Scientist: How does a binder grip a helical surface where leucine, methionine and alanine lie among charged side chains? That is the problem posed by an Alphaproteobacteria protein annotated "membrane fusogenic activity", and our binder is a nanobody.

The target reads: MSTIDRLAEKLAEDTLKVQDALQEDRLYTEVAQVLAAASQSLEEAFLTEMRVRLAERKAREFLNTKVAAAKAALESQAPKPEQ

The starting nanobody reads: EVQLVESGGGLVQAGGSLRLFCAASGFTFSVYTMAWLRQAPGKRREWVADIDMLGEISYADSVKDRFTISRDNAKNTVSLQMNSLKPEDTAIYFCARSTGSLGGYDYDGLPANTYWGQGTQVTVSS

Colleague: Structures and binding effects here are all computed, not measured. Numbering runs sequentially along each chain, without an antibody scheme. Initially, CDR1 lies against target E43, E44, L47 and T48. CDR2 combines nonpolar packing with salt bridges to target R26 and K58, while CDR3 meets target A32, Q33 and A36.

Scientist: Rate M53W in CDR2: does it help, hurt or do nothing?

Colleague: It hurts predicted binding badly. The methionine nestles against target Y28, M50 and R51, with a backbone hydrogen bond to R51. Tryptophan yields no reliable pose, perhaps because its rigid rings cannot fit there.

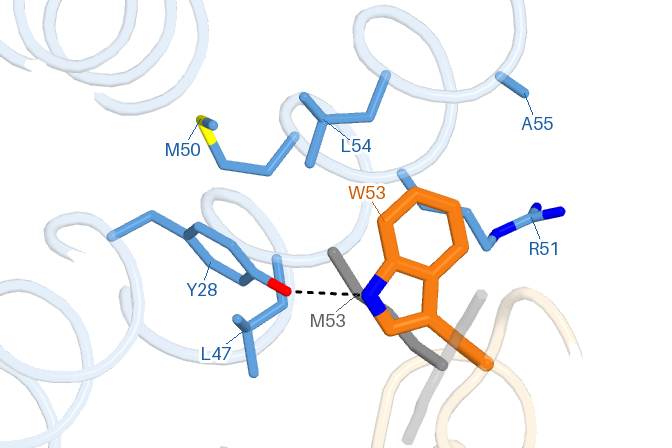
M53W beside target Y28, M50 and R51, with the old side chain gray, the new one orange and target residues blue. Here and below, any dashes link polar atoms that lie close in one sampled model; the text follows the consensus of the predictions, so the two can differ.

Scientist: Would S30D in CDR1 compromise the binder's hold?

Colleague: Unlikely; the modelled hold stays about the same. Serine grazes target R51, and aspartate forms a salt bridge with it, possibly just repaying the cost of shedding water. The starting design remains the current lead.

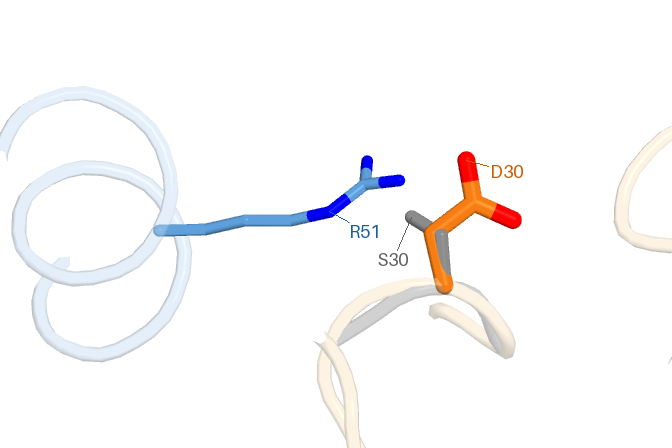
S30D beside target R51.

Scientist: How does T28K in CDR1 affect the thermodynamic favourability of binding?

Colleague: It is predicted to go up, making this variant the current lead. Lysine keeps the packing and backbone hydrogen bond with target E44, and trades threonine's other bond to E44 for one to target T48. Its reach probably helps, as may positive charge near a glutamate.

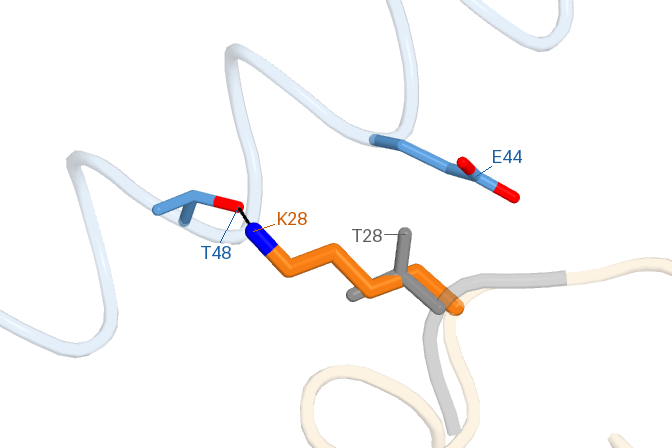
T28K with target E44 and T48.

Scientist: How would you rate Y32R in CDR1 with N113T in CDR3?

Colleague: They hurt predicted binding. Tyrosine hydrogen-bonds to target E43 and rests against E43, E44 and L47; arginine makes salt bridges to both glutamates but abandons the leucine. Threonine loses asparagine's packing on target A36. Hydrogen bonds from binder G26 to target Q40 and binder T99 to target Q33 also vanish, so blame is hard to assign.

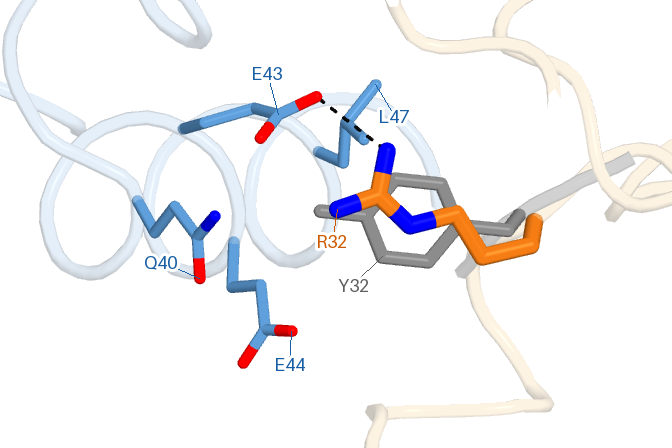
Y32R among target Q40, E43, E44 and L47.

Scientist: Would T99Y with N113S, both in CDR3, loosen the hold?

Colleague: Unlikely; it is expected to tighten, and both join T28K in the current lead. Threonine touches target A32 and hydrogen-bonds to Q33, whereas tyrosine spreads across target T29, A32, Q33 and E43, bonding to E43. Serine gives up target A36 but takes over bonding to Q33, and binder L54 gains contact with target A55. The replacements may complement each other.

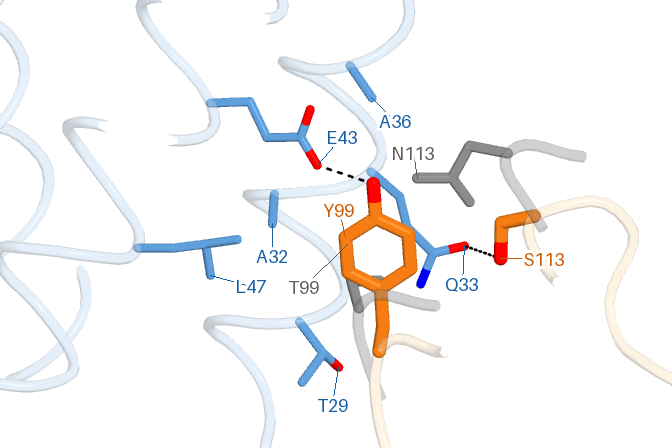
T99Y and N113S with target T29, A32, Q33, A36 and E43.

Scientist: What does Y32P do to the favourability of binding?

Colleague: It falls sharply in the prediction, and no dependable pose emerges. Proline cannot supply tyrosine's hydroxyl for target E43 or its broad face for E44 and L47, and it may distort the loop.

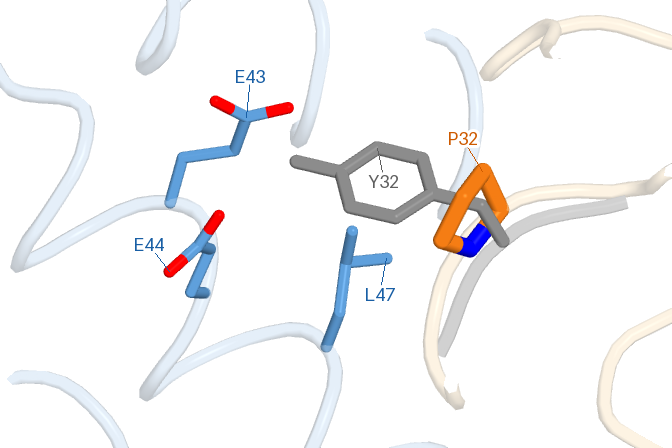
Y32P laid onto the earlier design's pose, beside target E43, E44 and L47.

Scientist: Do S30D and V31I together in CDR1 help, hurt or neither?

Colleague: They hurt computed binding. Aspartate turns a glancing contact with target R51 into packing, a salt bridge and a backbone hydrogen bond. Isoleucine adds target E44 to valine's contacts with L47 and T48. However, binder K28 loses its grip on target E44 and T48, which may outweigh those gains.

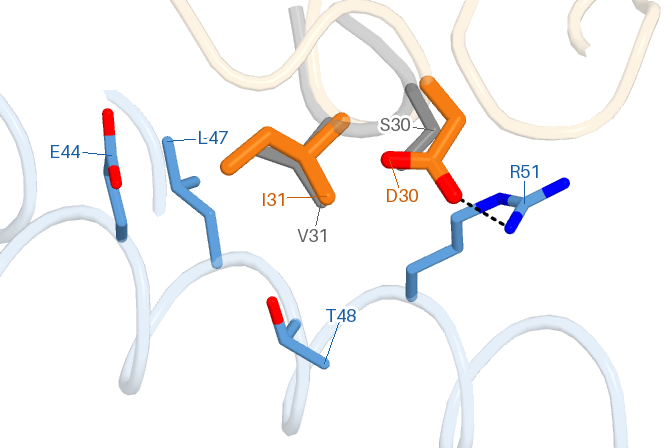
V31I and S30D with target E44, L47, T48 and R51.

Scientist: Would Y32H, with E56Y in CDR2, compromise the hold?

Colleague: Yes, the modelled hold weakens greatly. Histidine only brushes target E43 and L47, where tyrosine sits snugly. Removing the binder's glutamate also sacrifices salt bridges to target R26 and K58, which the new tyrosine scarcely contacts. Either loss could matter.

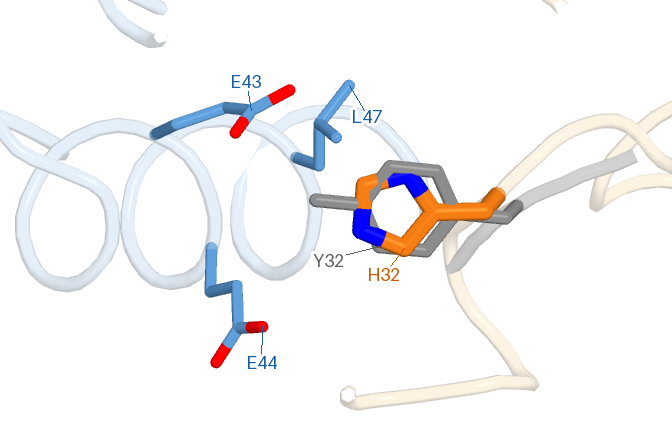
Y32H near target E43, E44 and L47.

Scientist: How does favourability respond to F27Y in CDR1 plus M53W?

Colleague: It is predicted to drop steeply. Either ring at binder position 27 merely skims target Q40 and E44. Tryptophan lies against target R51 and L54, losing methionine's contacts with Y28 and M50 and the backbone bond to R51. Its earlier showing alone makes M53W the likelier cause.

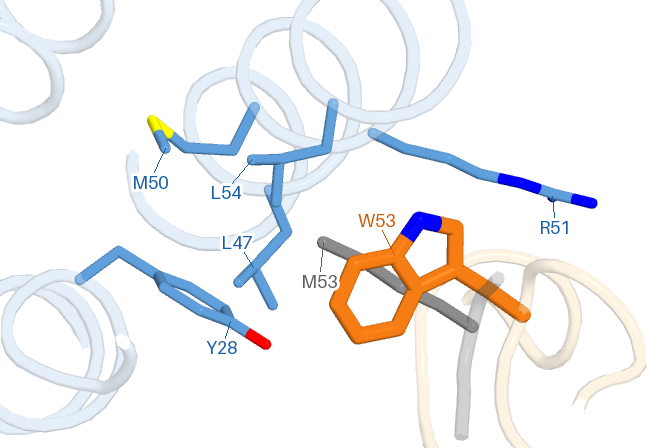
M53W with target Y28, M50, R51 and L54.

Scientist: Rate K28I: helpful, harmful or neutral?

Colleague: Harmful to predicted binding. Isoleucine preserves the packing and backbone bond with target E44, but cannot make lysine's hydrogen bond to T48. A long, polar side chain seems preferable here, even though binder L54 gains a backbone bond to target K58.

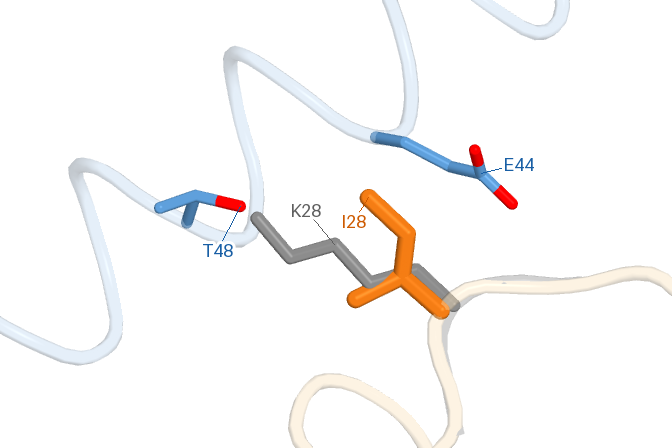
K28I beside target E44 and T48.

Scientist: Would Y32R alone weaken the hold?

Colleague: Yes, that is the prediction. Arginine forms a salt bridge with target E43 but loses tyrosine's packing, including against L47, while binder S113 loses its bond to target Q33. Matching charge apparently cannot replace the ring's fit.

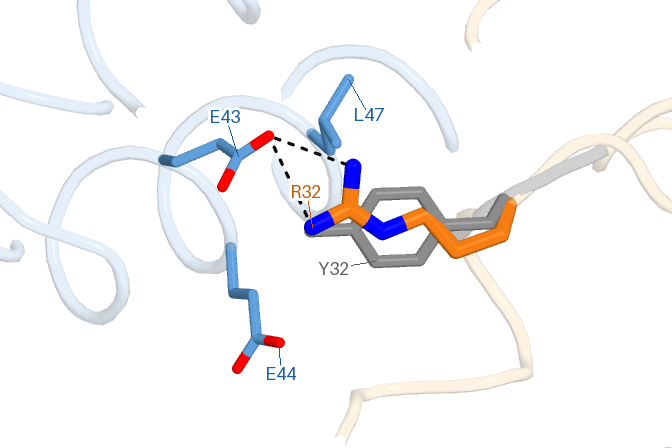
Y32R beside target E43, E44 and L47.

Scientist: How is favourability affected by F27H with Y99F?

Colleague: Computed favourability goes down. Histidine, like the phenylalanine it replaces, hardly meets target Q40 and E44. Binder F99 keeps tyrosine's packing and adds target L47, but lacks the hydroxyl that bonds to E43. That suggests the hydroxyl matters, though F27H may contribute.

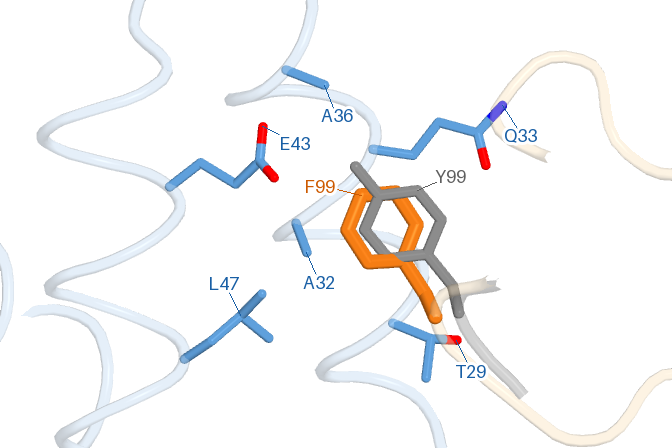
Y99F among target T29, A32, Q33, E43 and L47.

Scientist: What is your rating for Y32H with Y99T?

Colleague: They hurt predicted binding severely. Histidine retains only the packing on target E44. Threonine contacts target A32 and bonds to Q33, but misses T29 and E43. Both tyrosine hydrogen bonds to target E43 disappear, as does binder S113's bond to target Q33.

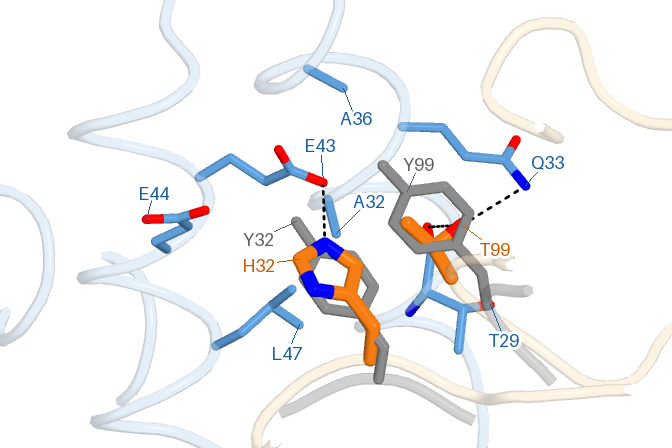
Y99T and Y32H with target T29, A32, Q33, E43 and E44.

Scientist: Is M53Y likely to compromise the hold?

Colleague: Yes, the expected hold is far weaker. Tyrosine keeps the backbone bond to target R51 but, like tryptophan, leans on target L54 instead of Y28 and M50. Binder Y32, L54 and S113 also lose contacts. Methionine's flexibility probably permits a fit that these rings cannot copy.

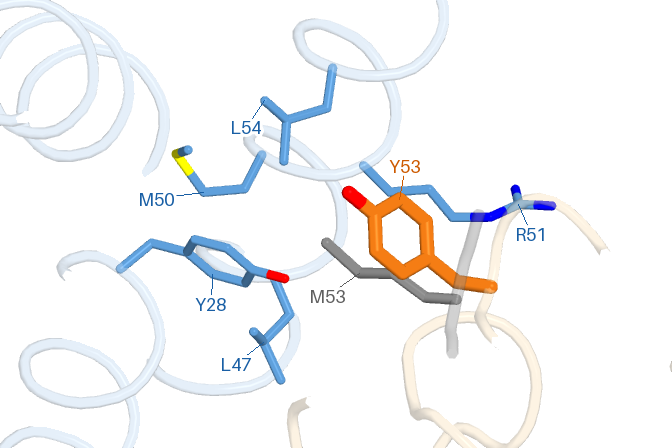
M53Y with target Y28, M50, R51 and L54.

Scientist: What happens to favourability with L54D in the binder's CDR2?

Colleague: It plunges in the prediction. Aspartate gains a salt bridge to target K58 but forfeits leucine's packing against target L54 and A55. Putting a charge beside that nonpolar patch probably costs more than the pairing returns.

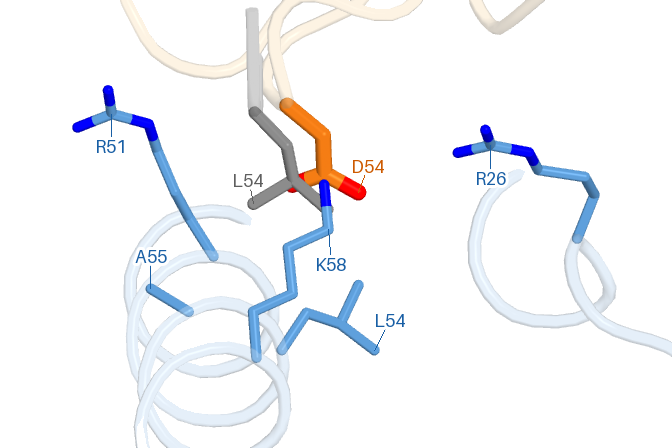
Binder L54D near target L54, A55 and K58.

Scientist: Rate K28Y with V31Y: better, worse or unchanged?

Colleague: Far worse for predicted binding. Lysine and valine together cover target E44, L47 and T48. Two tyrosines might crowd that surface, but without a trustworthy pose, contacts cannot explain the result.

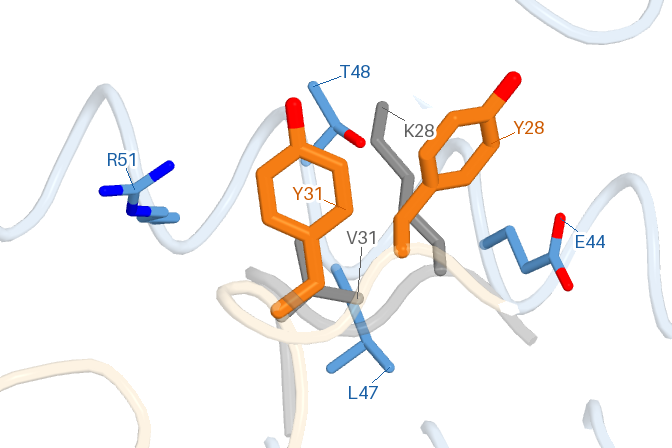
V31Y and K28Y with target E44, L47, T48 and R51.

Scientist: Which design comes out best overall?

Colleague: The one carrying T28K, T99Y and N113S. Its predicted binding is far better than the starting design's, and its interface is confidently modelled.

Its sequence is: EVQLVESGGGLVQAGGSLRLFCAASGFKFSVYTMAWLRQAPGKRREWVADIDMLGEISYADSVKDRFTISRDNAKNTVSLQMNSLKPEDTAIYFCARSYGSLGGYDYDGLPASTYWGQGTQVTVSS

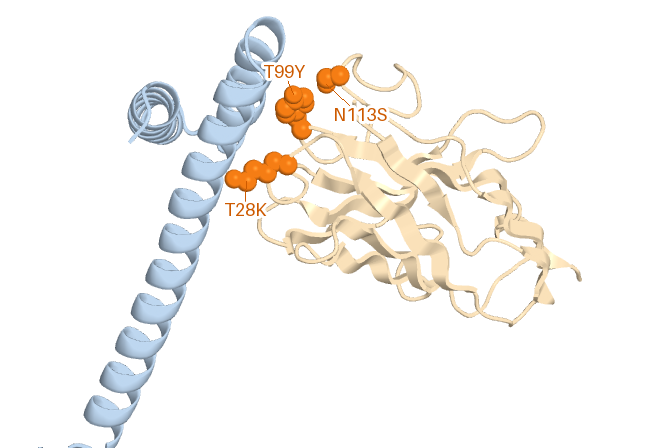
The whole final complex, with the target pale blue, the binder pale orange and side chains that differ from the start as orange spheres.

Scientist: So what does this target want from a binder?

Colleague: The predictions favour tyrosines at binder positions 32 and 99, both packing broadly and hydrogen-bonding to target E43, with a small serine at 113 bonding to target Q33. In CDR1, they favour lysine at 28 reaching target T48 and compact valine at 31 against target L47. In CDR2, they favour flexible methionine at 53 and nonpolar leucine at 54, and probably glutamate at 56 facing target R26 and K58, although that position never changes alone.

They argue against bulky aromatics at binder position 53, proline or arginine at 32, paired tyrosines at 28 and 31, and trading close packing for a new salt bridge.